Researcher: The target is an acyl-CoA N-acyltransferase from Magnoliopsida: MATSGAATGSSSPPEGEVPKIVWNERQGRFETEDKKAYLGYVLRQDGKVMDIVHTFVPSSKRGMGLASHLCVAAFNHAESHSLSVIPSCSYVSARDLRVEA

The starting antibody Fv, numbered sequentially along each chain, is: VH: EVQLVQSGAEVKKPGSSVKVSCKASGGTFRDYGVSWVRQAPGQGLEWMGVIQLINGTTNYAQKFQGRVTITADESTSTAYMELSSLRSEDTAVYYCARFWRFGFESEYWGQGTLVTVSS VL: NFMLTQPHSVSESPGKTVTISCTRSSGQIEDDQVQWYQQRPGSAPTTVIYEDDKRPSGVPDRFSGSIDSSSNSASLTISGLKTEDEADYYCQSGSDPLSPSVFGGGTKLTVL

The two are predicted to dock like this:
């Protein structure tokens, strides 16, 4: 009996879902589940300040707003942990999202 | 300015081990990773592995899994690569390279260490 | 595991443009980062392109990188070729600096 691959037979990607962003505390970054897109931070002032220092989105994931989603995840995390944010990354500081659509 | 200085050339017998050091000056040690890349005579570059300096996490190329150990000492700003069970095909120049842990924008390479494995 | 295949050698005259290809055997090249390294004889490699198409400070803008998803390849293009560009060039790909990565076999560029 062959397994029917209804999930594998779908011709349409899921619509409307916000990409799942995972907090990788050990590496100091927020990232997609496959770890291919990420936002890196450094904690300063005894862990009271989150300095966002880098954002990377591979070319296959551009045009999906992932840089914005990564930034939102980092800011939400900082807010819920009462951290101040320094936007050292040019993407975040400029608020000019090259990957915005 | 960042400089990476590696230990001197070594001649080793098959079956032995070698440990190459890579001392970094400048920059904040914890912000970086150190990767090790080798180049056999007349051949291309071959990635061996990396250590993340903030937490000691390592990743090794499958080819070297079980034979390579990469470590670091923050107090001396030095990374080490140890390769065991040496064979003649391990003869190569071994490079360390230091990368910012979040991106490839700024990297520095050591001068290389020739390891010769001969019987 | 994947491989990156480069031409063994390329050559071109000063002032002209050369393109060095880097083809990925499995998986999608656009899912990872691509770096390009220059290595002159007797020297350690230096980065000329990172994150697919970005130049480190000090690398002239005649060096450019690109990705072609249809051929599953990356390219390094050097315009206005100079004799000092004669070197070995390596592509490298992986998810980030702390993840496993792969080098291409290298391309010897000769400037005639």
């Amino acid at each position: 009996m062959a397994t029917s691959g209804a999930a594998t037979g779908s011709s349409s990607p899921p619509e409307g879902e916000v990409p799942k962003i995972v907090w990788n505390e050990r590496q100091g970054r927020f990232e997609t589940e496959d770890k291919k897109a990420y936002l890196g931070y450094v904690l300063r002032q005894d862990g009271k300040v989150m300095d966002i220092v880098h954002t990377f989105v591979p070319s296959s994931k551009r045009g999906m707003g992932l840089a914005s989603h990564l930034c939102v995840a980092a800011f939400n995390h900082a807010e819920s942990h009462s951290l101040s944010v320094i936007p050292s990354c040019s993407y975040v500081s400029a608020r000019d999202l090259r990957v915005e659509a | 300015e960042v400089q990476l200085v590696q230990s001197g050339a070594e001649v080793k017998k098959p079956g032995s081990s070698v440990k190459v050091s890579c001392k970094a000056s400048g920059g904040t040690f914890r912000d970086y990773g150190v990767s090790w890349v080798r180049q056999a005579p007349g051949q291309g570059l071959e990635w061996m592995g990396v250590i993340q300096l903030i937490n000691g996490t390592t990743n090794y190329a499958q080819k070297f899994q079980g034979r390579v150990t990469i470590t670091a000492d923050e107090s001396t700003s030095t990374a080490y690569m140890e390769l065991s069970s040496l064979r003649s095909e391990d003869t190569a120049v071994y490079y360390c390279a230091r990368f910012w842990r979040f991106g490839f924008e700024s990297e520095y390479w050591g001068q290389g260490t020739l390891v010769t494995v001969s019987s | 595991n994947f491989m990156l295949t480069q031409p063994h050698s390329v050559s071109e005259s000063p002032g002209k443009t050369v393109t060095i290809s880097c083809t990925r055997s499995s998986g999608q090249i656009e899912d990872d980062q691509v770096q390009w390294y220059q290595q002159r004889p007797g020297s350690a490699p230096t980065t000329v392109i990172y994150e697919d198409d970005k130049r480190p400070s000090g690398v002239p803008d005649r060096f450019s990188g690109s990705i072609d998803s249809s051929s599953n390849s990356a390219s390094l293009t050097i315009s206005g070729l100079k004799t000092e560009d004669e070197a070995d060039y390596y592509c490298q790909s992986g998810s980030d600096p702390l993840s496993p990565s792969v080098f291409g076999g290298g391309t010897k560029l000769t400037v005639l």

Modeller: All structures and outcomes here are computed predictions, not laboratory measurements.

Researcher: The first trial pairs heavy W100V with light D52K. The tryptophan rests against target Val53 and His54, and the aspartate forms a salt bridge with target Arg62. What happens?

Modeller: Predicted binding is far weaker, with no reliable pose. Lost aromatic bulk or charge repulsion from target Arg62 could be responsible.

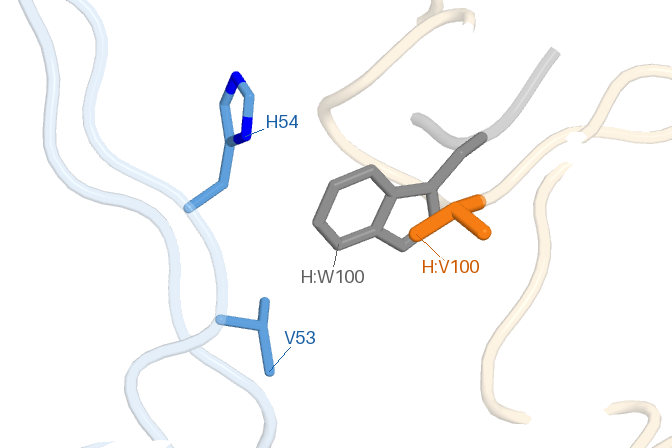
Heavy W100V near target Val53 and His54, with the old side chain gray, the new orange and target residues blue. These views use one predicted model apiece and draw its polar contacts as dashes; the text follows the consensus of the predictions, so the two can differ.

Researcher: What about light D31V and L98Q? The aspartate hydrogen-bonds to target Ser60, while the leucine grazes target Gln27.

Modeller: The pair ranks far worse than the start. Valine cannot make that side-chain bond, but the complex is too uncertain to assign a cause.

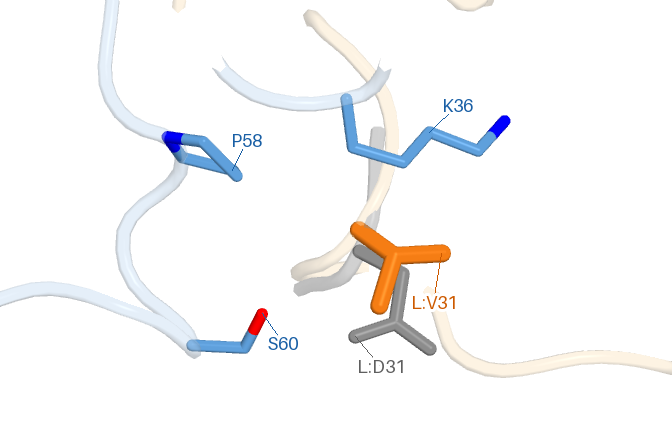
Light D31V near target Lys36, Pro58 and Ser60.

Researcher: And light D52E with D96S? These aspartates pair with target Arg62 and Arg29 respectively, and the latter also touches target Tyr38.

Modeller: This ranks worse than the start, which remains the best design so far. No dependable pose shows why.

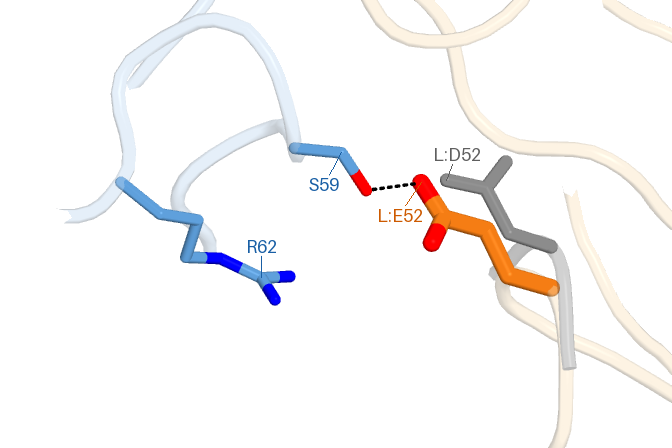
Light D52E near target Ser59 and Arg62.

Researcher: Next come heavy T57D and light L98W. The threonine hydrogen-bonds to target Arg26, and the leucine just reaches target Gln27.

Modeller: Predicted binding is stronger, and both changes carry forward. The aspartate forms a salt bridge with target Arg26 and the tryptophan lies against target Gln27, though heavy Asn55 loses a backbone hydrogen bond. Either charge pairing or broader packing may help.

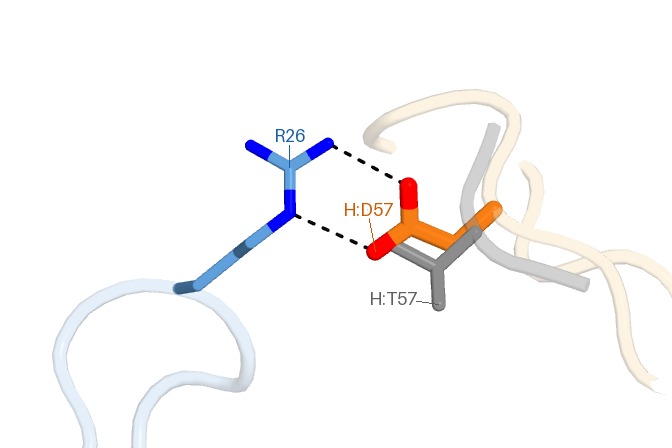
Heavy T57D beside target Arg26.

Researcher: How do heavy W100F and light E30A fare? The tryptophan contacts target Val53 and His54; the glutamate's backbone hydrogen-bonds to target Ser59 and Ser60.

Modeller: Together they rank better and are kept. Phenylalanine retains the Val53 contact, and alanine preserves the backbone bonds, suggesting the glutamate side chain is dispensable. The contacts do not explain the gain.

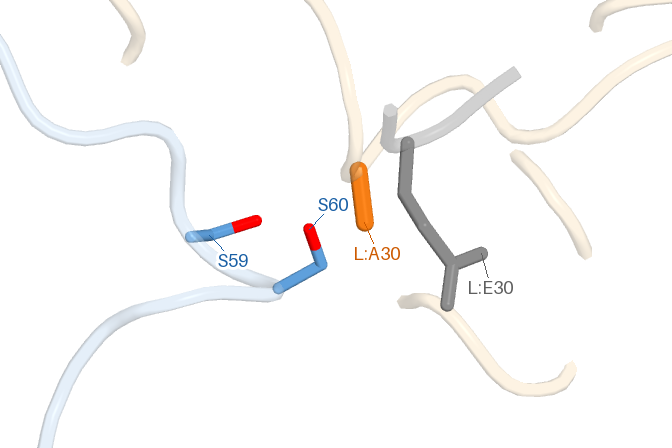
Light E30A beside target Ser59 and Ser60.

Researcher: What of light Y50I and E51Y? The framework tyrosine has no consistent target contact, while the glutamate hydrogen-bonds to target His54 and touches Phe56.

Modeller: They are predicted to be deleterious. Light Tyr51 packs against both target residues without the hydrogen bond. That loss may matter, as may the framework change.

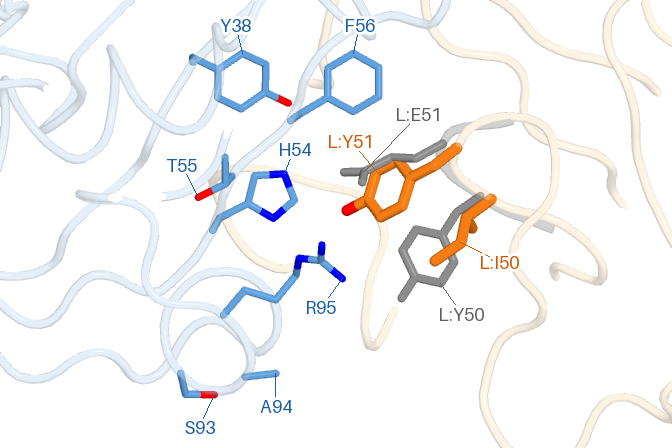
Light E51Y and Y50I with target Tyr38, His54 and Phe56.

Researcher: Heavy N55W comes with light D31N. The asparagine skims target Arg26, and the aspartate bonds to target Ser60.

Modeller: The ranking hardly moves, so neither is kept. Tryptophan lies against target Arg26 and bonds to its backbone. Light Asn31 preserves the serine bond, which apparently needs no charge.

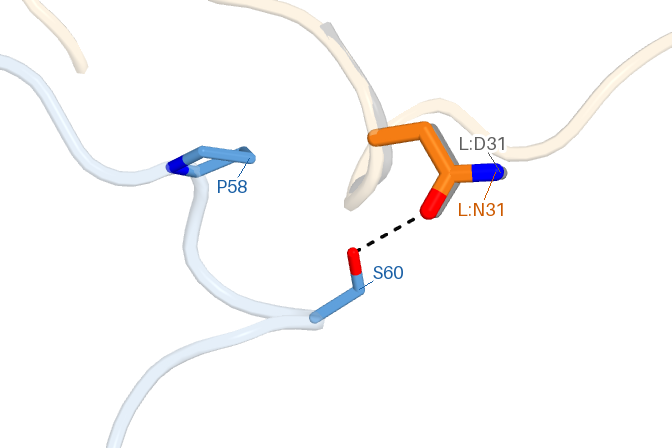
Light D31N near target Pro58 and Ser60.

Researcher: And heavy E105R with light D53F? The glutamate lacks a stable target partner, and the aspartate brushes target Arg62.

Modeller: Predicted binding is weaker. The new arginine grazes target Val53, and phenylalanine leans on target Arg62. Both changes remove negative charge, but the contacts offer no clear cause.

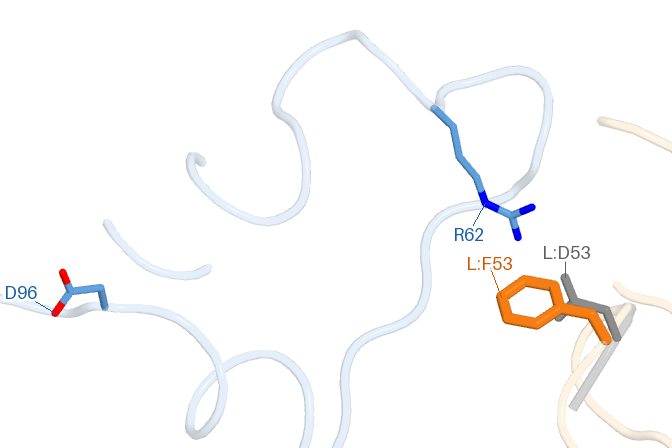
Light D53F near target Arg62 and Asp96.

Researcher: What does light D96V do alone? The aspartate pairs with target Arg29 and touches Tyr38.

Modeller: It is predicted to be neutral and is dropped. Valine keeps the tyrosine contact, while the heavy chain gains contacts with target Gln27, Arg29 and Tyr41, perhaps offsetting the lost salt bridge.

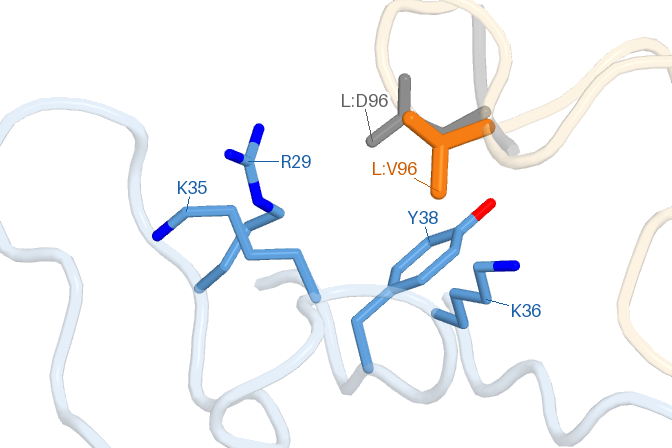
Light D96V near target Arg29 and Tyr38.

Researcher: Heavy G103S replaces a CDR-H3 glycine that scarcely reaches target His54. How does it rank?

Modeller: Better, and it joins the best design so far. Serine sits against target His54, so it may fill a small gap; it could also make the loop less flexible.

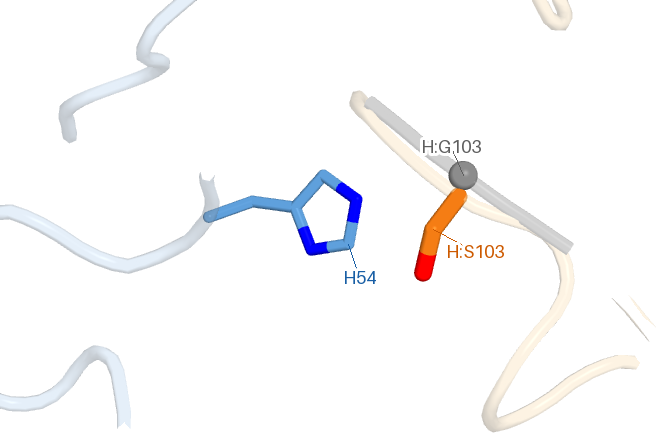
Heavy G103S beside target His54.

Researcher: What about light P97W, where the CDR-L3 proline lightly touches target Tyr38?

Modeller: It ranks worse. Tryptophan only skims target Gln27 and Arg29, so the loop probably gives up proline's rigidity for little packing.

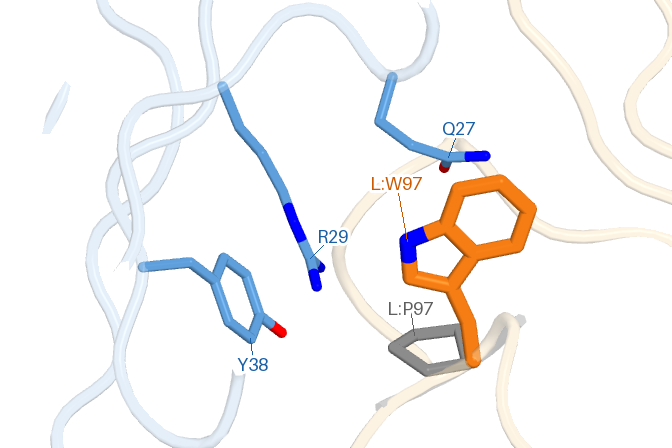
Light P97W near target Gln27, Arg29 and Tyr38.

Researcher: Next are light E51H and S95P. The glutamate bonds to target His54 and touches Phe56; the serine bonds to target Lys36.

Modeller: Predicted binding is much weaker. Histidine keeps both of the glutamate's contacts, but proline loses the lysine bond, and new polar contacts elsewhere do not compensate. Proline may distort CDR-L3, though neither change is isolated.

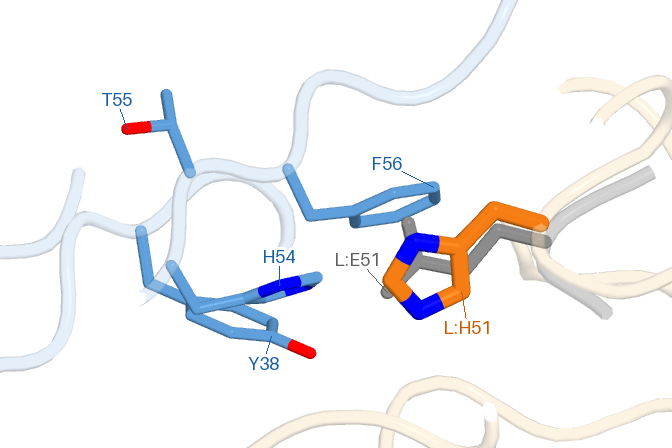
Light E51H near target His54 and Phe56.

Researcher: And light S95R alone, replacing that same partner of target Lys36?

Modeller: It ranks about level and is not kept. Arginine lies along target Lys35 and Lys36 but approaches the like-charged Arg29, so packing and repulsion may cancel.

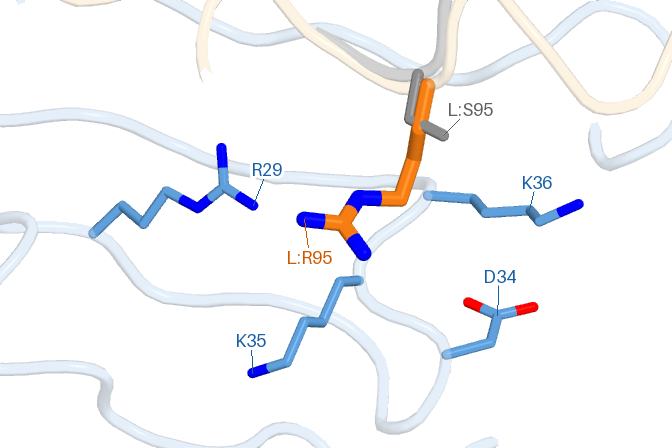
Light S95R near target Arg29, Lys35 and Lys36.

Researcher: Light Q33W replaces a CDR-L1 glutamine that hydrogen-bonds to target Tyr38 and rests on Phe56. What follows?

Modeller: It is predicted to be strongly deleterious. Tryptophan keeps the phenylalanine contact but loses the hydrogen bond. Light Ser95 also lets go of target Lys36, and light Pro97 replaces light Asp96 against target Tyr38, suggesting the bulk displaces CDR-L3.

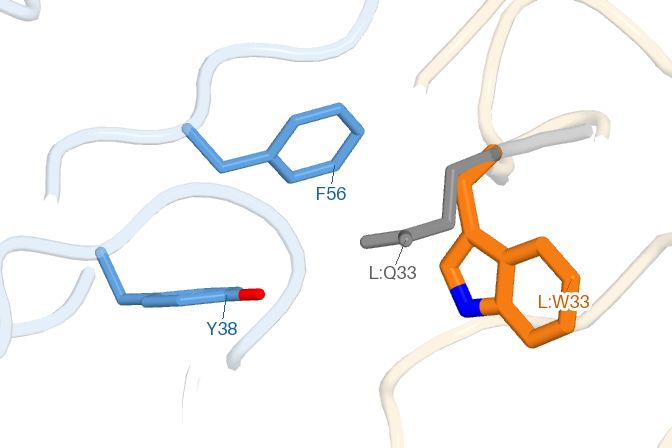
Light Q33W beside target Tyr38 and Phe56.

Researcher: How about light D52S and D53P? The first aspartate pairs with target Arg62; the second now has no lasting contact.

Modeller: Predicted binding is about the same, and neither carries forward. Both new residues merely brush target Arg62, so that salt bridge looks dispensable here.

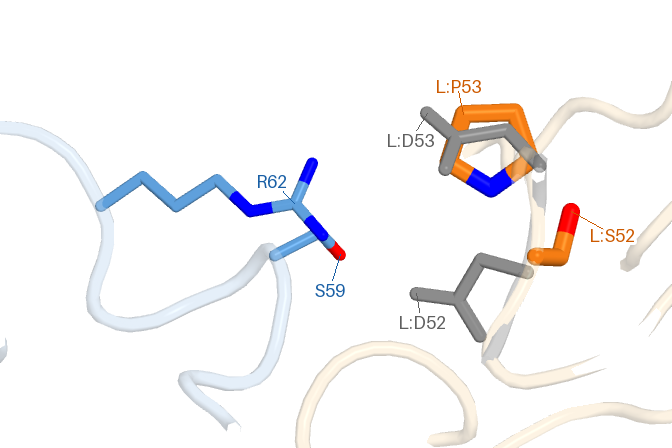
Light D52S and D53P near target Ser59 and Arg62.

Researcher: And heavy F102Q? The ring contacts target Gly28, Gly40, Tyr41, Val53 and His54, and its backbone bonds to target Tyr38.

Modeller: The change is predicted to be neutral and is set aside. Glutamine keeps the backbone bond, touches target Arg29 and Tyr38, and bonds to the backbone of target Gln27. Heavy Arg101 also reaches target Val42. These contacts may substitute for the ring's packing.

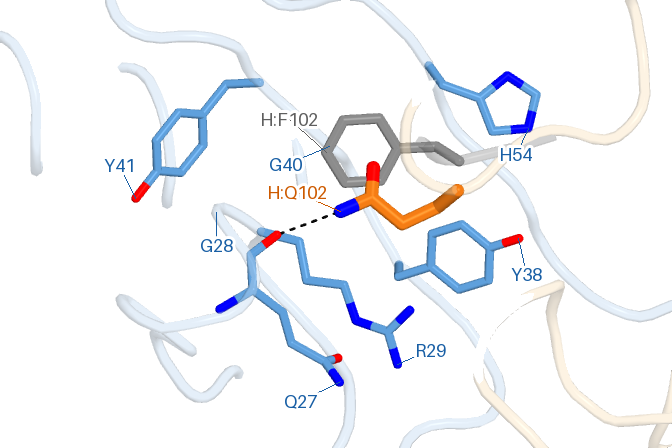
Heavy F102Q among target Gln27, Arg29, Tyr38 and His54.

Researcher: Heavy G33A comes with light S95E. The glycine has no regular target contact, and the serine bonds to target Lys36.

Modeller: They rank about even with the best design so far, which stands. Glutamate forms a salt bridge with that lysine, plausibly trading one polar contact for another.

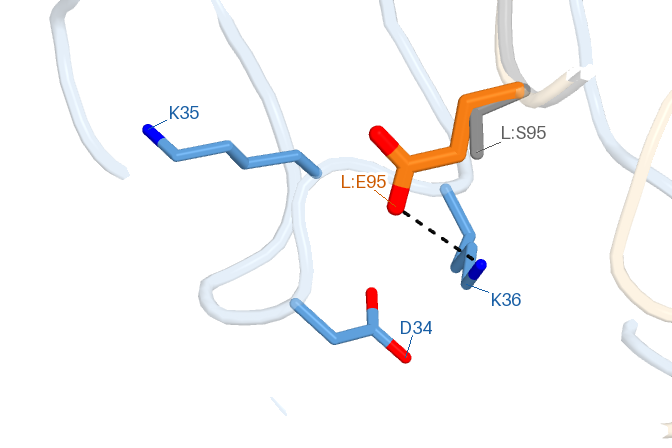
Light S95E near target Asp34, Lys35 and Lys36.

Researcher: What does heavy D31N do? This CDR-H1 aspartate grazes target Val42 and Arg44.

Modeller: Predicted binding is essentially unchanged, so the aspartate stays. Asparagine brushes only Val42, and heavy Asn55 loses its packing against target Arg26. Heavy position 31 seems peripheral.

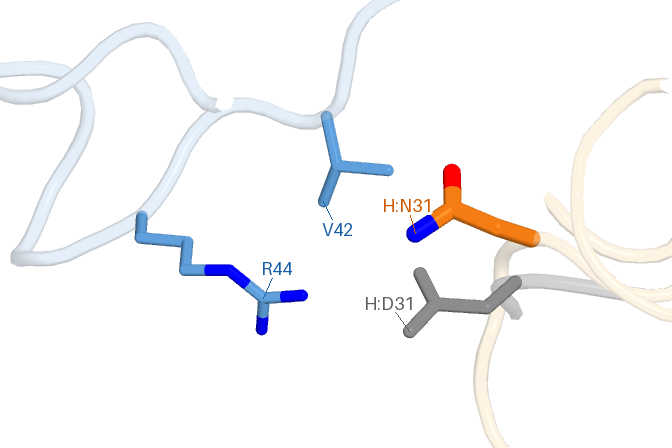
Heavy D31N near target Val42 and Arg44.

Researcher: Which design is best overall?

Modeller: The one with heavy T57D, W100F and G103S plus light E30A and L98W. It ranks far better than the start, with a confidently predicted interface: VH: EVQLVQSGAEVKKPGSSVKVSCKASGGTFRDYGVSWVRQAPGQGLEWMGVIQLINGDTNYAQKFQGRVTITADESTSTAYMELSSLRSEDTAVYYCARFFRFSFESEYWGQGTLVTVSS VL: NFMLTQPHSVSESPGKTVTISCTRSSGQIADDQVQWYQQRPGSAPTTVIYEDDKRPSGVPDRFSGSIDSSSNSASLTISGLKTEDEADYYCQSGSDPWSPSVFGGGTKLTVL

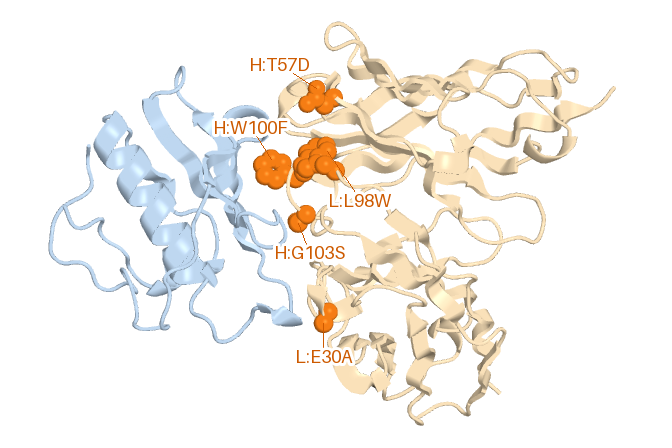
The final complex, target pale blue and binder pale orange, with side chains that differ from the start as orange spheres.

Researcher: What does this target want from a binder?

Modeller: The predictions favor CDR-H3 packing against the target's strands, with an aromatic at heavy 100 on target Val53 and serine at heavy 103 on target His54. Heavy 102 accepts phenylalanine or glutamine, both bonding through the backbone to target Tyr38. Aspartate at heavy 57, facing target Arg26, is favored jointly with tryptophan at light 98.

On the light chain, they favor glutamine at 33 for target Tyr38, a hydrogen-bonding side chain at 31 for target Ser60, and glutamate at 51 for target His54. Light Asp32 pairs with target Lys36 but is never varied. Light 30 works through its backbone, so alanine suffices, and the salt bridge at either light 52 or 96 can be spared with some replacements.

The predictions disfavor tryptophan at light 33 or 97. Valine at heavy 100 or light 31, lysine at light 52 and proline at light 95 are also suspect, though each appears only alongside another change.